A binder at this site has to cover exposed nonpolar side chains while accommodating the glutamates and polar backbone beside them, which are costly to take out of water without a partner. The target was the glutaredoxin-like protein DUF836 from Oceanospirillaceae, and the binder was an 88-residue minibinder that met it with helices 2 and 3. Nothing here was measured; all structures and outcomes were predicted.

Target sequence: MHNITLYGTLGCHLCEEAEAWLAHFYPQLSYMQIDIACDERLVEQYGIRIPVLAVGSIELDWPFNLEQFQDVMLNQARILESSSSAGQVQSSTRRVLKPIS

Starting binder, the initial lead: SEELERLYREMLRRIRRRYEEFREMVNEEARAEIDRIYNLFRSLVRRFYRRAKGDPNMSLEEAADRFETILGLMERAMLKVLREALNQ

Folding the sequences together gives this model.
């Protein structure tokens, strides 16, 4: 499952447009929706940019078209494939002990 | 443009007015958080204005939509603070 998140807020006209666009072109796409209003870090990061579609580490600011969306999805698939084919997970050999107080 | 600057100044007034309204609704303990939210959103309005001013393709309608979105974000953040204060 890809990590796909739509950052936005309730009552945002632009956010409603992006949701409708996704429902029209990709009705079976599963994504998480995050309302940024109550998270100060997200407001700082996204507040003048919403809606923002995040696909893994790649972000796409609305408005976007099919080509842009498809490119982002392809790039994310390549990242996951590259990670899998290169990826032996190496065990951490270090443990950081934290005092319990 | 002069029209965009007028819209910006009006949005700053609206954000301040809403902030003052929320600030009156909460006790002293919650007011610090309301003040912090206001300062954040005031800075976002200023940042957006600078971006819009430098964008030759920014229409007044698009700018208004963005300003309204920022105001709505502030209102929702402050409403959460108010709801939490009333539940205590």
């Amino acid at each position: 499952m890809h990590n796909i998140t739509l950052y936005g807020t309730l009552g945002c006209h632009l956010c409603e447009e992006a949701e409708a666009w996704l429902a029209h072109f990709y009705p079976q796409l599963s994504y998480m929706q995050i309302d940024i209003a109550c998270d100060e870090r997200l407001v700082e990061q996204y507040g003048i940019r919403i809606p923002v579609l995040a696909v893994g580490s790649i972000e796409l600011d609305w408005p976007f078209n099919l080509e842009q969306f498809q490119d982002v999805m392809l790039n994310q698939a390549r990242i996951l494939e590259s990670s899998s084919s290169a990826g032996q997970v190496q065990s951490s050999t270090r443990r950081v002990l934290k005092p319990i107080s | 443009s002069e029209e965009l600057e007028r819209l910006y100044r009006e949005m700053l007034r609206r954000i301040r007015r809403r902030y003052e309204e929320f600030r009156e609704m909460v006790n002293e303990e919650a007011r610090a958080e309301i003040d912090r939210i206001y300062n954040l959103f005031r800075s976002l309005v200023r940042r957006f204005y600078r971006r819009a001013k430098g964008d030759p393709n920014m229409s007044l309608e698009e700018a208004a939509d963005r300003f309204e979105t920022i105001l709505g974000l502030m209102e929702r953040a402050m409403l959460k603070v108010l709801r939490e204060a009333l539940n205590q």

The first variant was R51→H, in helix 2, where the binder's arginine only grazed target I48. It was predicted to associate less readily than the current lead. Histidine kept no lasting contact, perhaps because it lacked the reach.

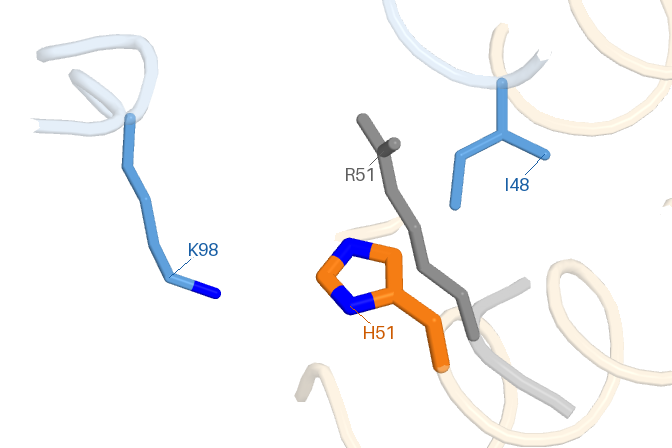
R51→H near target I48 and K98, with the old side chain gray, the new one orange and target residues blue. Dashes in these pictures mark polar contacts in a single prediction; the text goes by what most predictions agree on, which may be fewer bonds.

L73→Y changed a helix 3 leucine that lay against target T9, I36, A37, G47 and I50. Applied to the current lead, it strongly disfavored predicted binding. No reliable binding geometry emerged, though a plausible explanation is that tyrosine was too bulky for this spot.

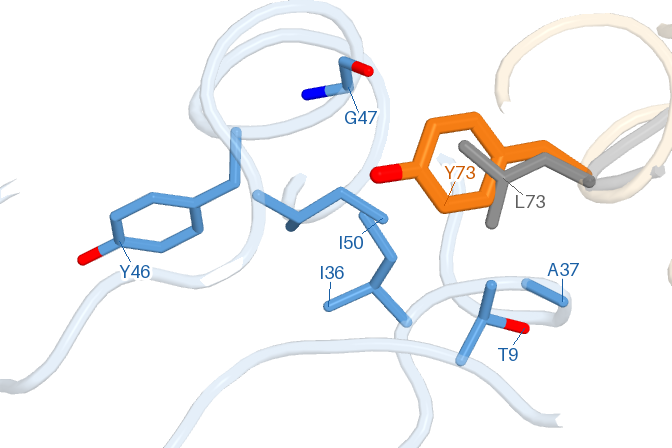
L73→Y overlaid on the earlier pose, with target T9, I36, A37, G47 and I50.

R51→P returned to the arginine at the edge of target I48. In the predictions, it appeared to compromise binding. Proline held no persistent target contact and may also have distorted the helix.

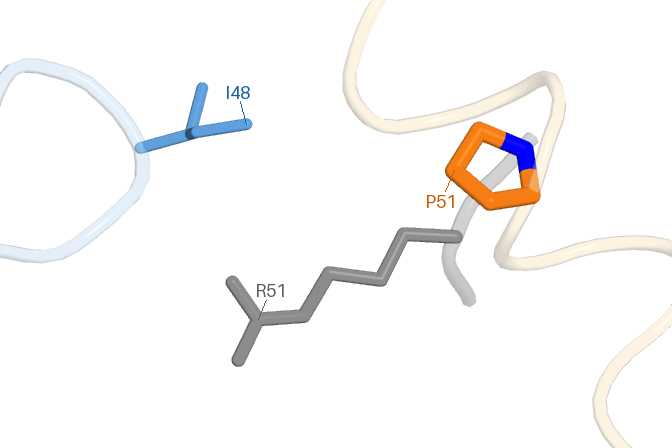
R51→P beside target I48.

L44→G removed a helix 2 side chain resting on target I48. This variant was predicted to associate far less readily than the current lead and could not be placed with confidence. Glycine probably left a hydrophobic gap and loosened the helix.

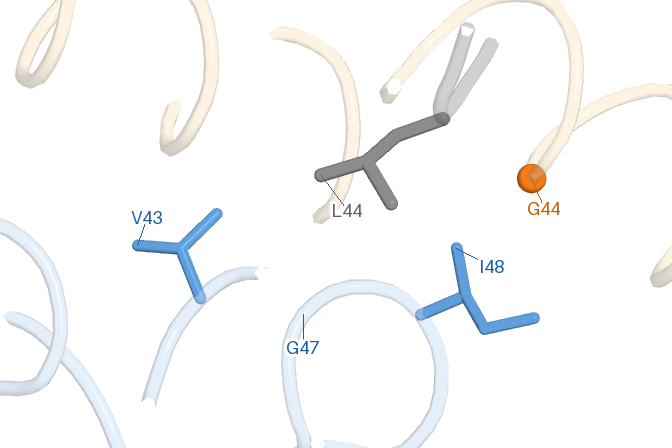
L44→G with target V43, G47 and I48.

R76→M replaced a helix 3 arginine that touched target T9, L10 and A37, hydrogen-bonding to T9 and the L10 backbone. The mutation strongly favored predicted binding, and this variant became the current lead.

Methionine touched only target A37. Elsewhere, binder D65 met target H13 and approached the like-charged E17, while binder R66 gained a hydrogen bond to the target's I48 backbone. Binder L40, L73 and K80 lost contact with target V43, I50 and C38, respectively. A flexible nonpolar chain may have been cheaper to bury than arginine, allowing the interface to resettle.

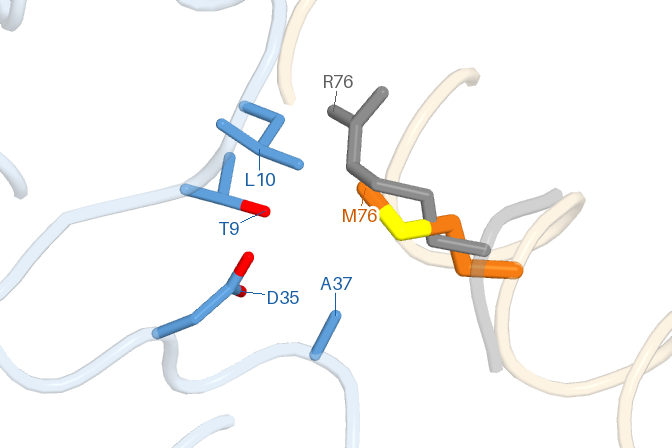
R76→M with target T9, L10, D35 and A37.

On that background, L44→I swapped the leucine against target I48 for its isomer. Modelled binding appeared badly compromised. Isoleucine only brushed target V43 and I48. Binder L73 and K80 regained target I50 and C38, but binder R51 lost a hydrogen bond to the target's I48 backbone, and binder D65 left target H13. Branching close to the backbone probably fitted poorly here.

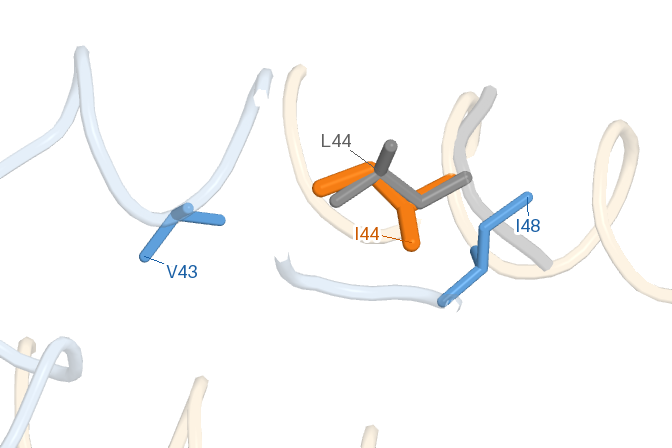
L44→I with target V43 and I48.

L73→V shortened the leucine that now sat against target T9, I36 and A37. The variant was expected to associate much less readily than the current lead. Valine kept those neighbors, but binder R51 and R66 lost their hydrogen bonds to the target's I48 backbone, and binder D65 left target H13. Despite new contacts from binder L40, I70 and K80, the shorter chain may have seated the helix less well.

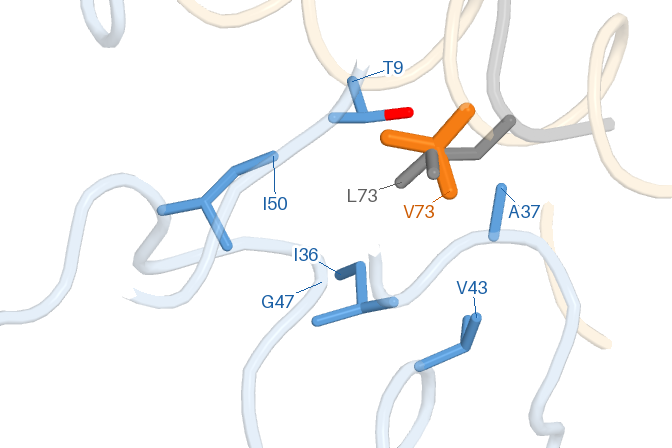
L73→V with target T9, I36, A37, V43, G47 and I50.

L73→W put an indole in place of the same leucine, next to target T9, I36 and A37. It heavily disfavored computed binding, and the arrangement of the complex was uncertain. As with tyrosine, crowding was a likely cause.

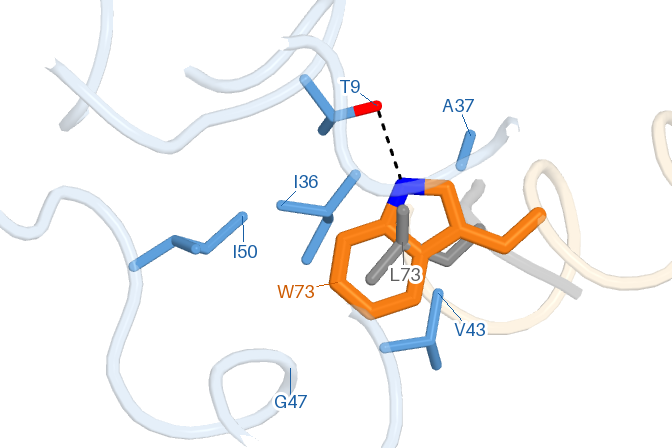
L73→W among target T9, I36, A37, V43, G47 and I50.

L73→R brought a charge to the leucine's contact with target T9, I36 and A37. Predicted binding appeared severely compromised, with no dependable placement of the binder. A long, charged chain presumably suited this largely nonpolar patch poorly.

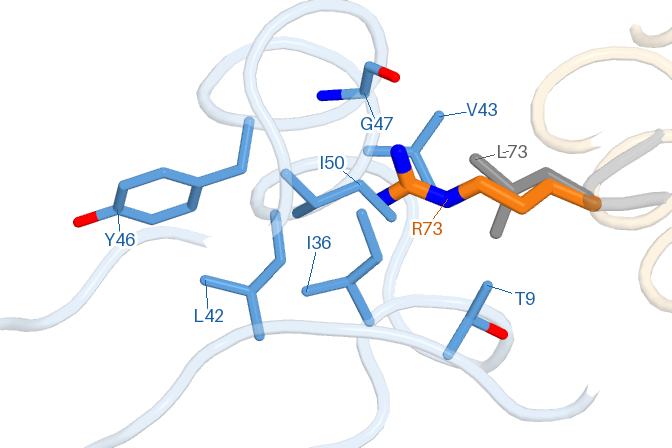
L73→R overlaid on the earlier pose, with target residues including T9, I36, V43 and I50.

R47→E reversed the charge of a helix 2 residue lying against target I48. It was predicted to associate less readily than the current lead. Glutamate still touched I48, but binder R51 lost its hydrogen bond to that residue's backbone. Repulsion from the target's nearby glutamates may have contributed.

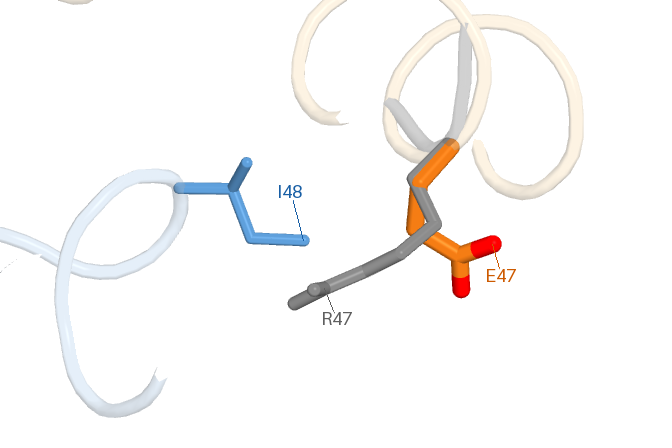
R47→E beside target I48, with the old binder overlaid on the new pose.

L40→F enlarged a helix 2 residue that contacted target E40 and E44. Added to the current lead, it favored predicted binding and was carried forward with R76→M. Phenylalanine kept those contacts and reached target V43. Binder R47 also formed a salt bridge with target E44, and binder K80 regained target C38. The ring probably covered the valine and the glutamates' nonpolar stems more fully.

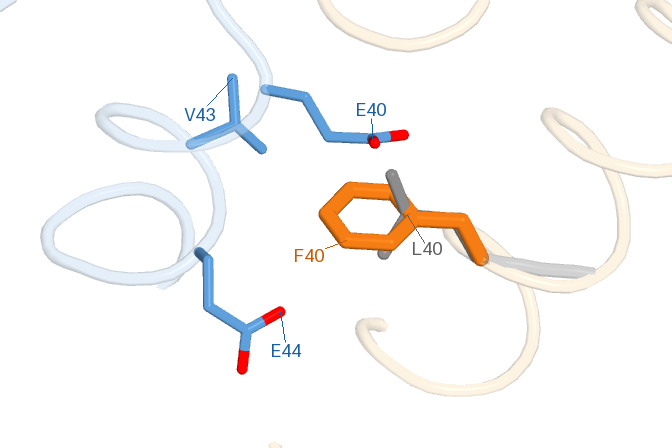
L40→F with target E40, V43 and E44, the old binder overlaid on the new pose.

F48→P replaced a helix 2 ring that leaned on target I48. In the model, it appeared to compromise binding. Proline still touched I48, but binder R47 traded its salt bridge with target E44 for contact with I48, and binder R66 lost a hydrogen bond to the target's R49 backbone. Helix distortion could explain changes that widespread.

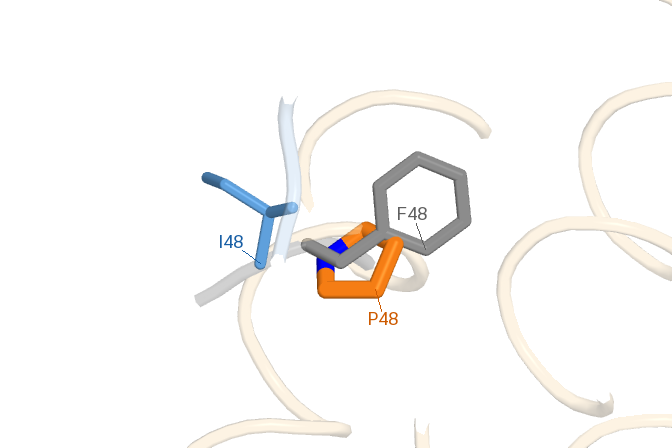
F48→P beside target I48.

R36→N changed the helix 2 arginine that formed a salt bridge with target E40. The variant was computed to associate less readily than the current lead. Asparagine, short and neutral, found no stable partner, so the missing charge pair was the likely cause.

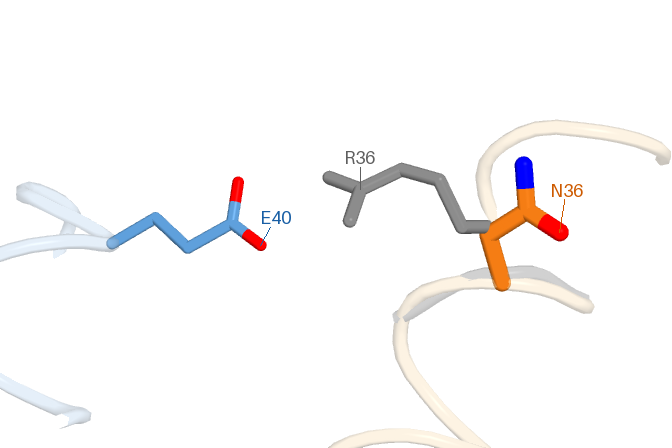
R36→N with target E40.

M76→V altered the methionine resting on target A37. Applied to the current lead, it sharply disfavored predicted binding and left no trustworthy geometry to inspect. Being nonpolar was apparently insufficient; methionine's length, flexibility or greater helix preference may have mattered.

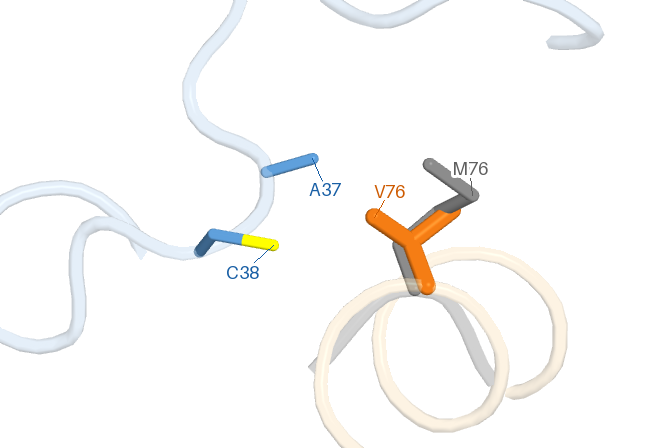
M76→V overlaid on the earlier pose, with target A37 and C38.

L44→M gave the binder an unbranched chain where leucine met target I48. It appeared to compromise modelled binding. Methionine reached target V43, G47 and I48, and binder I70 and L73 gained contacts too. However, binder R47 lost its salt bridge to target E44, and binder K80 left target C38, suggesting that broader local contact came at the expense of overall fit.

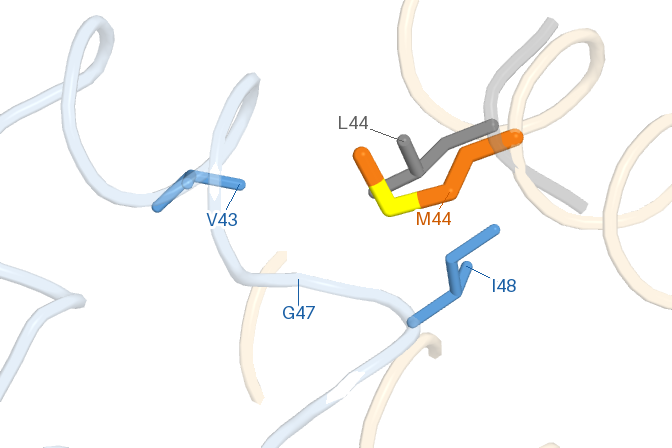
L44→M with target V43, G47 and I48.

E24→G removed a helix 1 side chain that had no regular contact with the target. The variant was predicted to associate about as readily as the current lead, which was retained. Glycine made no lasting contact either, consistent with a position outside the interface.

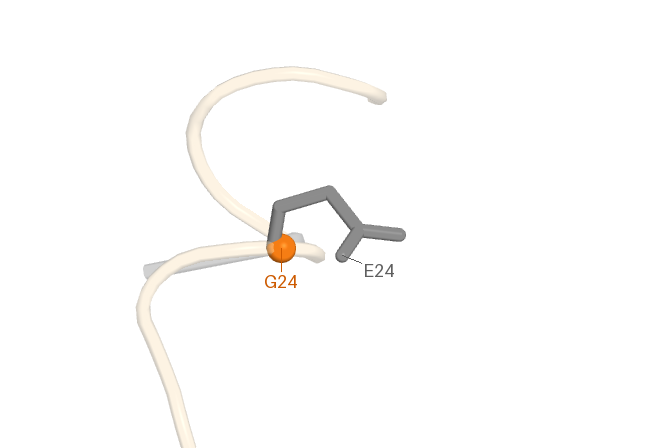
E24→G, with no target residue close enough to be drawn.

The best design overall was L40→F/R76→M, predicted to bind far better than the start, with a confidently modelled interface.

Its sequence: SEELERLYREMLRRIRRRYEEFREMVNEEARAEIDRIYNFFRSLVRRFYRRAKGDPNMSLEEAADRFETILGLMEMAMLKVLREALNQ

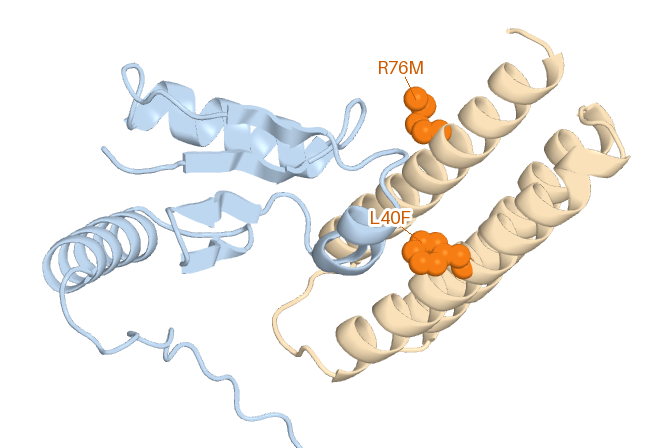
The final complex, with the target pale blue, the binder pale orange and the L40→F/R76→M side chains as orange spheres.

For this target, the predictions favored a closely fitted nonpolar center. On binder helix 2, that meant F40 across target E40, V43 and E44, with L44 and F48 against target I48. On helix 3, it meant L73 against target T9, I36 and A37, and flexible M76 on target A37. Leucine beat every alternative tried at binder positions 44 and 73, even conservative ones.

Around that center, the predictions favored binder arginines: R36 and R47 paired with target E40 and E44, and R51 reached target I48. Binder R66 hydrogen-bonded to the target backbone at I48, R49, I50 and W62, while binder F41, D65, T69 and K80 completed the interface, although none of these five was varied.

The changes to avoid in the binder, going by these predictions, were aromatic or charged replacements at 73, β-branched residues at 44, 73 or 76, glycine or methionine at 44, proline in helix 2, and loss of the positive charges facing the target's glutamates.